# Side-chain substitutions in a nanobody against ribosomal protein bL17

The target was large ribosomal subunit protein bL17 from Prochlorococcus marinus.

Target sequence: MRHQLRIPLLSKPADQRKALLRGLTTQLIREGRVTTTKARAKALRNEAERMISLAKDGSLASRRRAIGYIYDKKLVHSLFEKAKERYGDREGGYTRIVRTVSRKGDNAQMAIIELV

Starting nanobody, numbered sequentially along the chain: QLQLVESGGGLVQAGGSLRLSCTASGRTFLMGWFRQGPGKEREFVALIYVLIGKTYYADSVKGRFTISRDNAKNTLYLQMNSLKSEDTAVYYCAAQDLDDVDDDLRVYWGKGTRVTVSS

This is the structural model for those sequences.
């Protein structure tokens, strides 16, 4: 079968990769941990720590930026209410990455990323 | 690997409503509905970015169809209202596997469910 059926938005890999990263960051903030590839976990760390830094700042501008990235307004509210208590004593290092077993089938290097 | 099972198709009169379901066997990133009418190419209907909830619709179904998802059941829905005869088609669920490592982001397809809208 030589045909590839194309979903219009699936033909733009850069846009898809951006949406994937936003979704994984949202999931990490919501659930506190995500299992994914090592490469994705590293990218996810940068975005998650940026969101937590915005929440520690707490300004209206920071809240608008977080809402524009995470989509879920209730989740952003919860993060902003808890961030200073949870992360106030830290300057960075709001996430932890632990390598886990390689995924069978393709031997992908997998990792767990967690909120501290 | 990702398996998709559709249900909910059937015969309905014009102006009526129908809800399609699609259950996925694994974590998904994008999910959507496509349809293929008699003698036509498969066309886009609706799409959802599962993790953030953002949705897109073909112009021909905007205002009449609603895509949604139940995360607990790992199930995608298409609520179809104000159905017209031109909505008659086999409806296919499509999804991308969140755990796929390749940049190609392979699309997996269900076997389809038939919707017939009679006048």
């Amino acid at each position: 079968m030589r045909h590839q059926l194309r979903i219009p938005l699936l033909s733009k890999p850069a846009d898809q990769r951006k949406a994937l990263l936003r979704g994984l960051t949202t999931q990490l903030i919501r659930e506190g941990r995500v299992t994914t590839t090592k490469a994705r976990a590293k990218a996810l760390r940068n975005e998650a720590e940026r969101m937590i830094s915005l929440a520690k700042d707490g300004s209206l501008a920071s809240r608008r930026r977080a809402i524009g990235y995470i989509y879920d307004k209730k989740l952003v509210h919860s993060l902003f209410e808890k961030a200073k208590e949870r992360y106030g004593d830290r300057e960075g290092g709001y996430t932890r990455i632990v390598r886990t077993v390689s995924r069978k089938g393709d031997n992908a290097q997998m990792a767990i990323i967690e909120l501290v | 690997q990702l398996q998709l099972v559709e249900s909910g198709g059937g015969l309905v009169q014009a102006g009526g409503s129908l809800r399609l379901s699609c259950t996925a066997s694994g974590r998904t990133f994008l999910m959507g509905w496509f349809r293929q009418g008699p003698g036509k190419e498969r066309e886009f209907v609706a799409l959802i970015y599962v993790l953030i909830g953002k949705t897109y619709y073909a112009d021909s179904v905007k205002g009449r169809f609603t895509i949604s998802r139940d995360n607990a059941k790992n199930t995608l829905y298409l609520q179809m209202n104000s159905l017209k005869s031109e909505d008659t088609a086999v409806y296919y669920c499509a999804a991308q596997d969140l755990d796929d490592v390749d940049d190609d982001l392979r699309v997996y397809w269900g076997k389809g469910t038939r919707v017939t809208v009679s006048s």

All structures and binding outcomes described here were predicted by computation, and none was measured in an experiment.

## Trial 1: R106K

Substituting R106K in the starting nanobody, the first reference, left predicted affinity about the same. Neither arginine nor lysine made a steady contact with the target, and the exchange preserved the positive charge. Some contacts changed elsewhere without a net benefit, so the reference was kept.

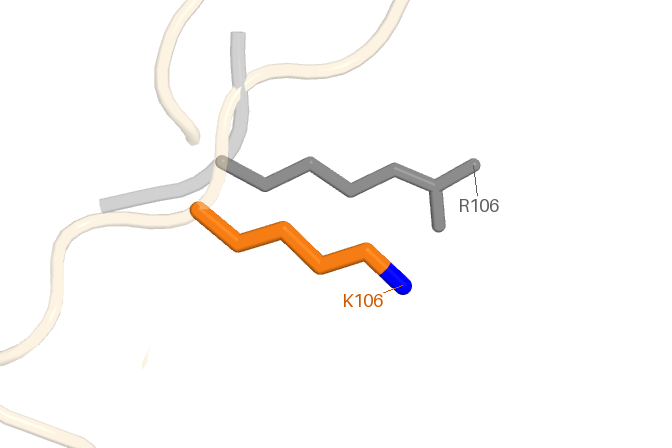
R106K, with the old side chain in gray and the new in orange; target residues, blue in these close-ups, are too distant to appear here. These views use one predicted model apiece and draw its polar contacts as dashes; some don't hold up in repeat predictions, and the text doesn't count them.

## Trial 2: L47I and G53V

With L47I and G53V together, computed binding hardly moved, and neither was adopted. Binder Leu47 had rested against target Leu9, while Gly53 had no steady partner. The variant could not be placed confidently on the target, leaving the fit of the new side chains unknown.

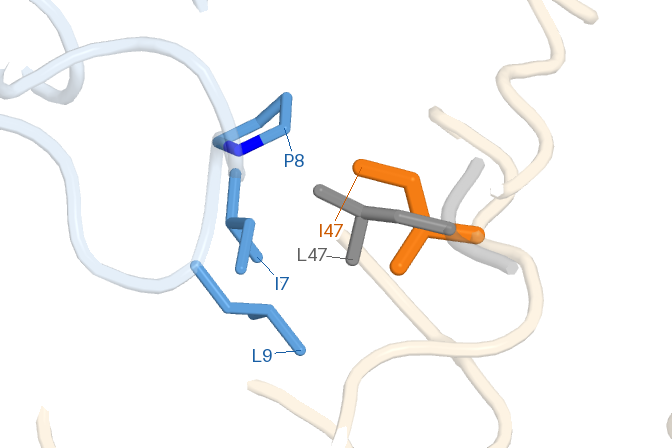
L47I beside target Ile7, Pro8 and Leu9.

## Trial 3: Q96T

Q96T scored about level with the reference and was set aside. Binder Gln96 had touched target Leu10 and hydrogen-bonded to target Gln16. Threonine is also polar but has less reach. Its pose was uncertain, though the outcome suggested that glutamine was not essential in this design.

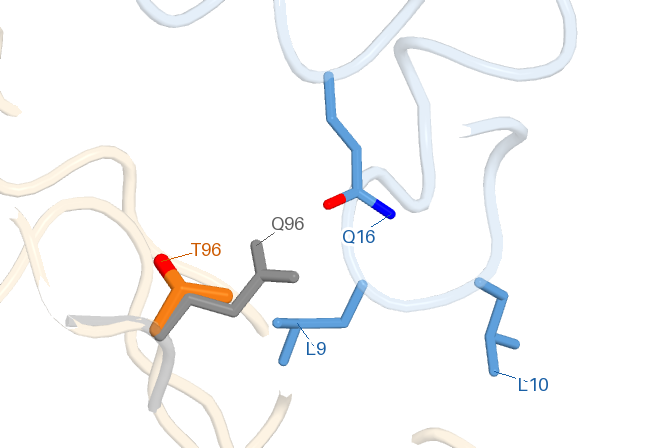
Q96T with target Leu9, Leu10 and Gln16.

## Trial 4: L51I and L105S

Combining L51I with L105S gave a poorer predicted binder. Binder Leu51 had lain against Gly23 and Leu24 in a target helix, and binder Leu105 against target Gln16. Isoleucine moves the side-chain branch closer to the backbone, while serine removes most of the nonpolar surface. Either could have spoiled the fit, but there was no reliable pose and their effects could not be separated.

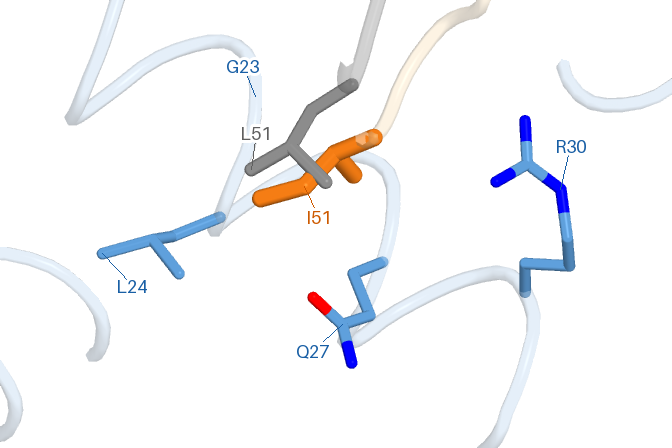
L51I near target Gly23, Leu24, Gln27 and Arg30.

## Trial 5: Y49F and L105P

The pair Y49F and L105P weakened the modelled interaction. Binder Tyr49 had contacted target Leu9 and Ala19, and phenylalanine keeps its ring without the hydroxyl. Proline constrains the backbone and lacks the reach with which binder Leu105 met target Gln16. No dependable structure emerged. Both weaker variants so far had altered Leu105, which raised a suspicion without isolating a cause.

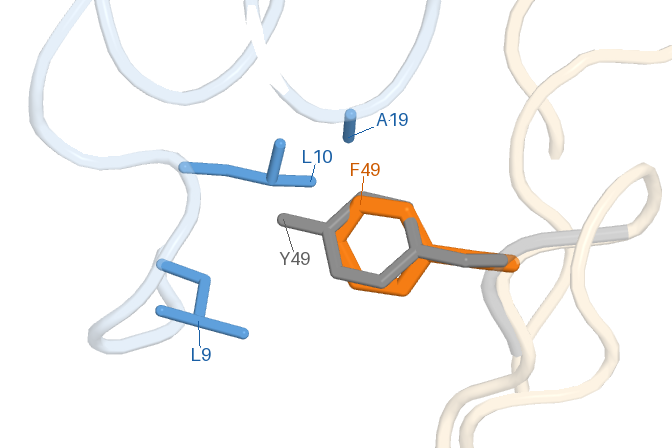
Y49F alongside target Leu9, Leu10 and Ala19.

## Trial 6: L30A

L30A made little difference to predicted affinity, and the starting design remained the reference. Binder Leu30 had only grazed target Leu10, so shortening it probably sacrificed little. Where the alanine sat could not be established.

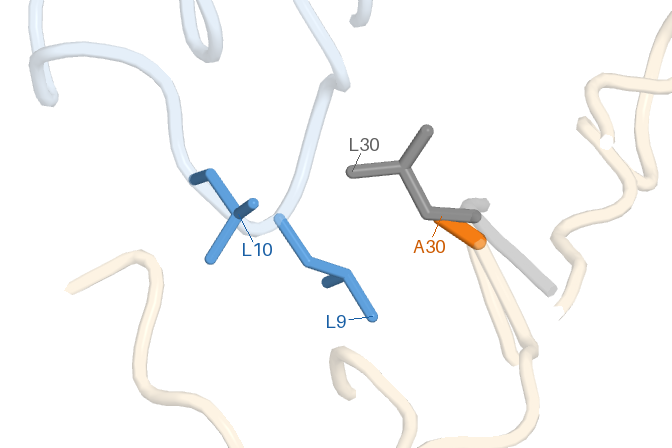
L30A next to target Leu9 and Leu10.

## Trial 7: D104Y

D104Y produced a better predicted binder, which became the reference. Binder Asp104 had no steady target contact, whereas Tyr104 leaned against Pro13 in a target helix. Aromatic rings pair well with proline's nonpolar ring, a plausible source of the gain.

Elsewhere, binder Asp103 formed a salt bridge with target Arg17, and the backbone of binder Leu51 hydrogen-bonded to target Arg30. These may have contributed too, although binder Gln96 lost its hydrogen bond to target Gln16.

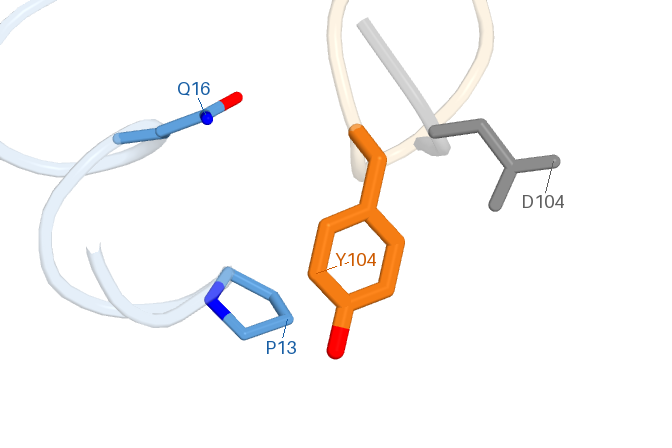
D104Y with target Pro13 and Gln16.

## Trial 8: Y49N

When Y49N was added, computed binding went up, and the new reference carried both Asn49 and Tyr104. Binder Tyr49 had by then no steady target contact, and asparagine made none either, so local contacts did not explain the result.

The nanobody did shift its pose. Its Tyr56 met target Pro8, its Val101 met target Thr37, and its Gln96 regained the hydrogen bond to target Gln16, while its Asp103 lost the salt bridge. Removing a bulky ring may have allowed this resettling.

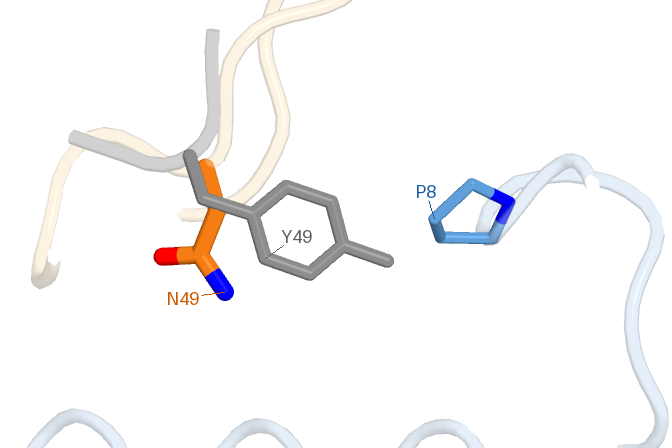
Y49N near target Pro8.

## Trial 9: L51P

L51P scored far below the reference. Binder Leu51 had fitted against target Gly23 and Leu24, with its backbone hydrogen-bonded to target Arg30. Proline merely brushed target Gly23, Gln27 and Arg30. Despite some new contacts elsewhere, binder Tyr104 also came away from target Arg17 and Leu20. Glycine leaves a hollow on a helix surface, which leucine probably filled better than the compact, rigid proline.

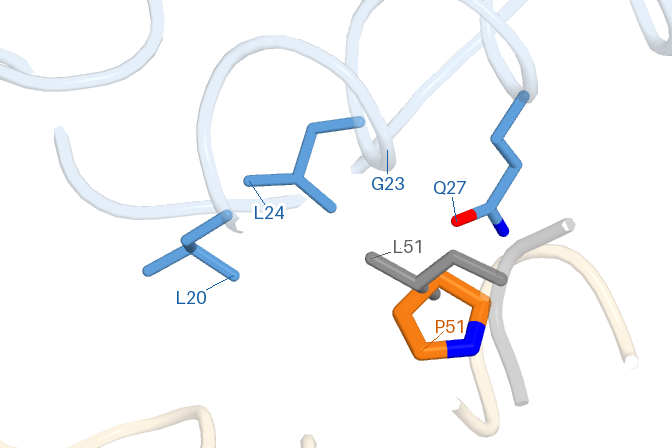
L51P beside target Leu20, Gly23, Leu24 and Gln27.

## Trial 10: L51E

With L51E, predicted affinity was much lower. The variant had no trustworthy pose, but the substitution put a carboxylate where binder Leu51 had covered target Gly23 and Leu24. Burying a charge against a nonpolar surface is costly, and the nearby positive charge of target Arg30 apparently did not compensate.

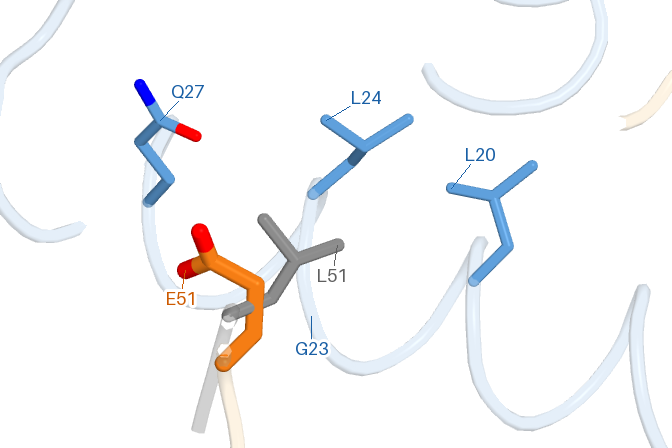
L51E with target Leu20, Gly23, Leu24 and Gln27.

## Trial 11: V101Q

V101Q left the modelled interaction about as strong as before and was not retained. Binder Val101 had contacted target Thr37, Asp106 and Ala108. Glutamine instead lay against target Asn107 and Ala108, hydrogen-bonding to the asparagine's backbone and side chain. New hydrogen bonds need not bring a gain, since they replace bonds to water, and here they also came at the expense of other contacts.

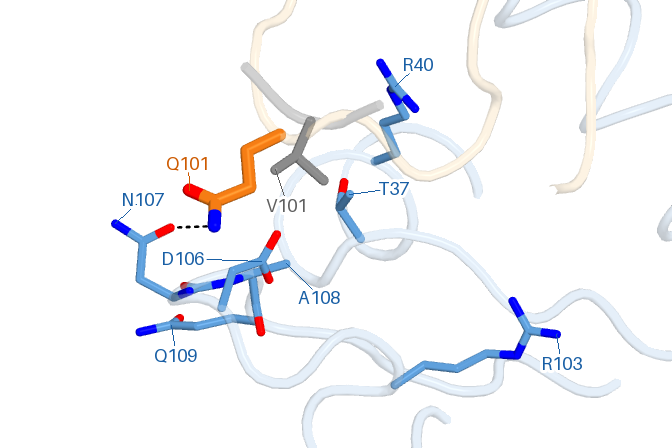
V101Q among target residues including Thr37, Asp106, Asn107 and Ala108.

## Trial 12: L105K

After L105K, computed binding went down. Binder Leu105 had nestled against target Pro13 and Gln16, whereas Lys105 made a backbone hydrogen bond to target Gln4 in a shifted pose. A new salt bridge between binder Glu41 and target Arg6 did not rescue the design. This single substitution suggested that leucine's nonpolar bulk suited the helix, consistent with the earlier pairs containing serine and proline.

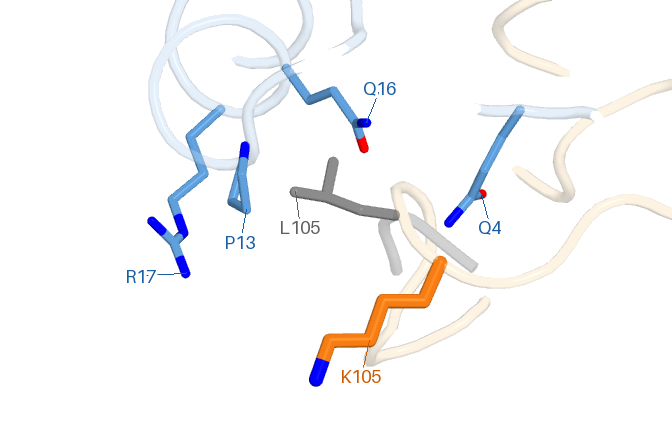
L105K with target Gln4, Pro13, Gln16 and Arg17.

## Trial 13: F29V

F29V made the nanobody a far poorer predicted binder. The ring of binder Phe29 had covered Ala19 and Leu20 on the target helix. Valine is hydrophobic too, but it was probably too small to span that patch, although the pose was too uncertain to confirm this.

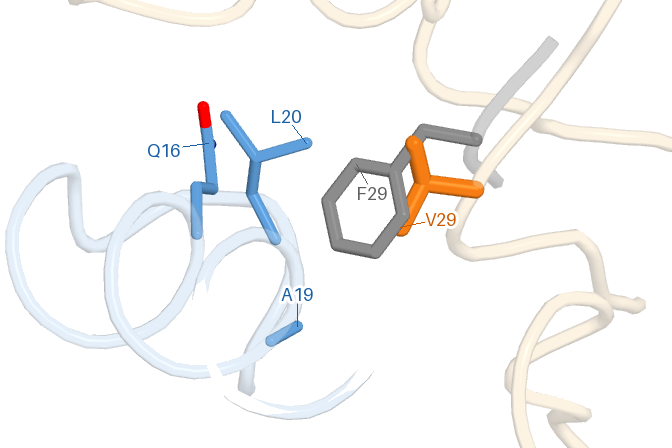
F29V near target Gln16, Ala19 and Leu20.

## Trial 14: L30G and R106K

Together, L30G and R106K scored slightly above the reference, and both were carried forward. Binder Leu30 had pressed against target Pro8 and Leu9, which glycine only skimmed. Binder position 106 still had no steady partner.

Around them, binder Phe29 reached target Pro8, and binder Phe34 and Phe44 reached target Leu10, while Phe44 left target Ile7 and binder Tyr56 left target Pro8. Glycine may have made room for this rearrangement. However, neither substitution was tested alone on this reference, so the small gain belonged to the pair.

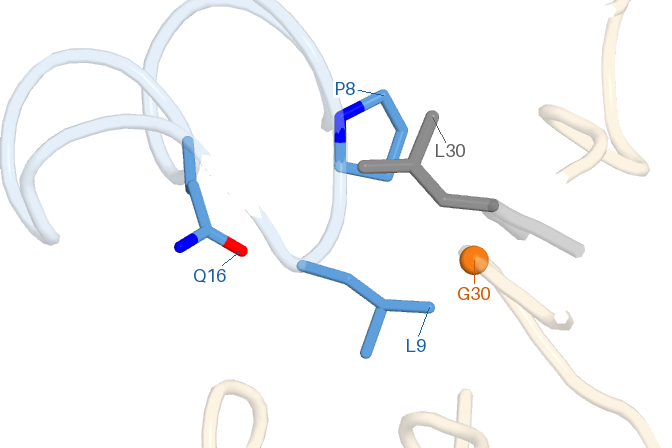
L30G beside target Pro8, Leu9 and Gln16.

## Trial 15: K54L and D99V

K54L with D99V made the modelled interaction much weaker. Binder Lys54 had lacked a steady contact, and binder Asp99 had only lightly touched target Arg103 and Met110. Those sparse contacts did not explain so large a loss, and the variant could not be positioned reliably. One possibility was that aspartate's negative charge had suited this arginine-rich target.

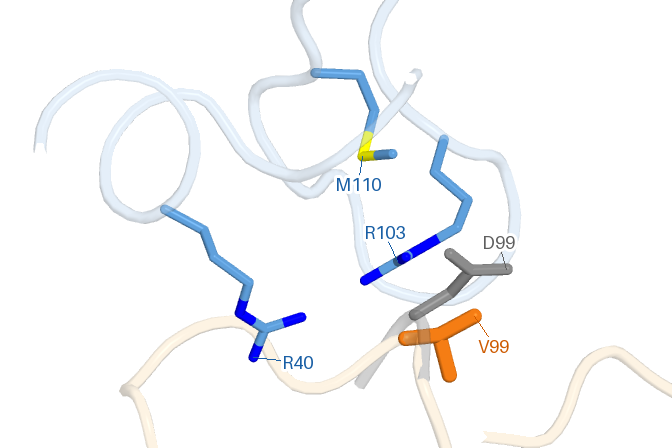
D99V with target Arg40, Arg103 and Met110.

## Trial 16: R27M and G30W

On introducing R27M and G30W, predicted affinity fell sharply. Binder Arg27 had lain along Thr35 in a target strand and hydrogen-bonded to its backbone, a bond that methionine's side chain cannot donate. Tryptophan at binder position 30 might also have crowded target Pro8 and Leu9. With both changed and no credible pose, either or both could have been responsible.

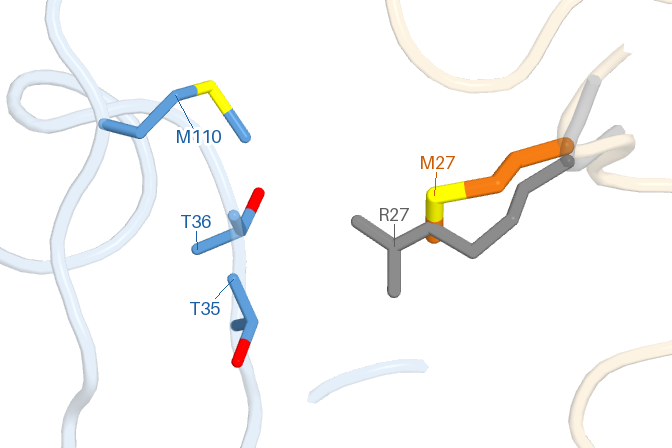
R27M near target Thr35, Thr36 and Met110.

## Trial 17: L51I

L51I, this time alone, scored far below the reference. Binder Leu51 had still covered target Gly23 and Leu24, while the isoleucine's placement was unresolved. Because the two residues are isomers, hydrophobicity alone seemed insufficient. Taken with the proline and glutamate results, this pointed to a need for leucine's particular shape.

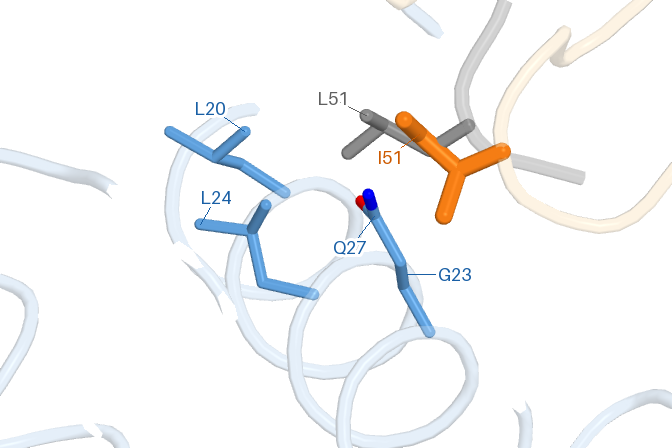
L51I alongside target Leu20, Gly23, Leu24 and Gln27.

## Trial 18: G30L and L105V

With G30L and L105V, computed binding dropped steeply. The restored binder Leu30 sat against target Pro8 and Leu9 again, but Val105 scarcely reached target Gln16, where leucine had spanned Pro13, Gln16 and Arg17. The pose moved, and binder Arg27 lost its hydrogen bond to target Thr35. Since Leu30 had been tolerated earlier, the shorter side chain at 105 was the likelier cause, though it was not tested separately.

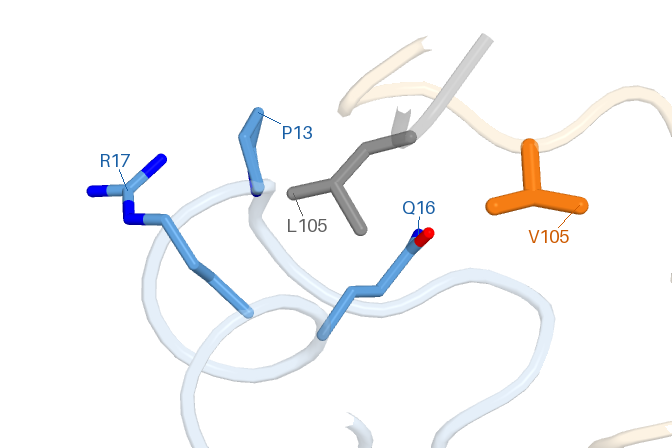
L105V beside target Pro13, Gln16 and Arg17.

## Trial 19: F29M

F29M yielded a much poorer predicted binder. Binder Phe29 had bridged target Pro8, Ala19 and Leu20, and methionine's contacts could not be assigned with confidence. Neither this flexible chain nor the smaller valine had made up for phenylalanine, suggesting that the site favored a broad, rigid ring.

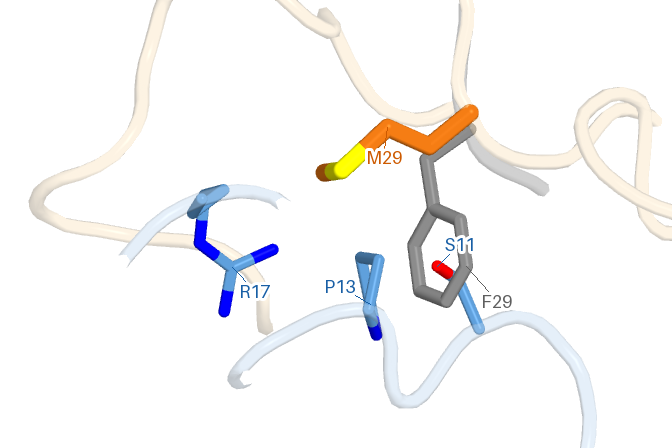
F29M, with the old binder laid onto the new pose, near target Ser11, Pro13 and Arg17.

## The final design and what the target favored

The best design came from trial 14 and carried L30G, Y49N, D104Y and R106K. Its predicted affinity was far higher than that of the starting nanobody, and its interface was modelled with moderate confidence.

Final sequence: QLQLVESGGGLVQAGGSLRLSCTASGRTFGMGWFRQGPGKEREFVALINVLIGKTYYADSVKGRFTISRDNAKNTLYLQMNSLKSEDTAVYYCAAQDLDDVDDYLKVYWGKGTRVTVSS

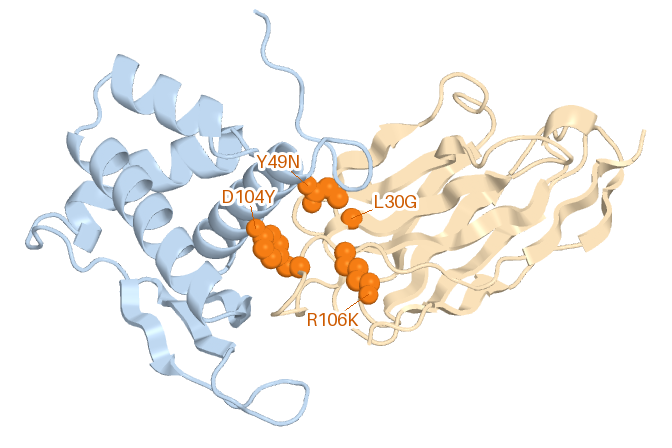
The final complex, with the target in pale blue, the binder in pale orange and the side chains that differ from the start as orange spheres.

The predictions favored well-fitted nonpolar and aromatic side chains along the target's helical surface from Pro13 to Leu24. On the binder, that meant phenylalanine at 29, leucine at 51 and 105, and tyrosine at 104, which finally lay against target Arg17, Leu20 and Arg40.

The target loop from Ile7 to Leu10 met a second hydrophobic patch, including binder Phe34, Phe44, Leu47, Tyr56 and Val107. Beside this loop, less bulk appeared useful: asparagine was favored over tyrosine at binder position 49, and Gly30 was slightly favored when paired with Lys106. Hydrogen bonds joined binder Arg27 to the backbone of target Thr35, binder Gln96 to target Gln16, and the backbone of binder Leu98 to target Arg40. Threonine at binder position 96 and glutamine at 101 were tolerated without benefit.

The predictions argued against charge at binder positions 51 and 105, proline at 51, and even mild-looking hydrophobic exchanges at 29 and 51. More tentatively, because they were changed only in pairs, they favored keeping binder Arg27, Lys54 and Asp99 and avoiding a large ring at position 30.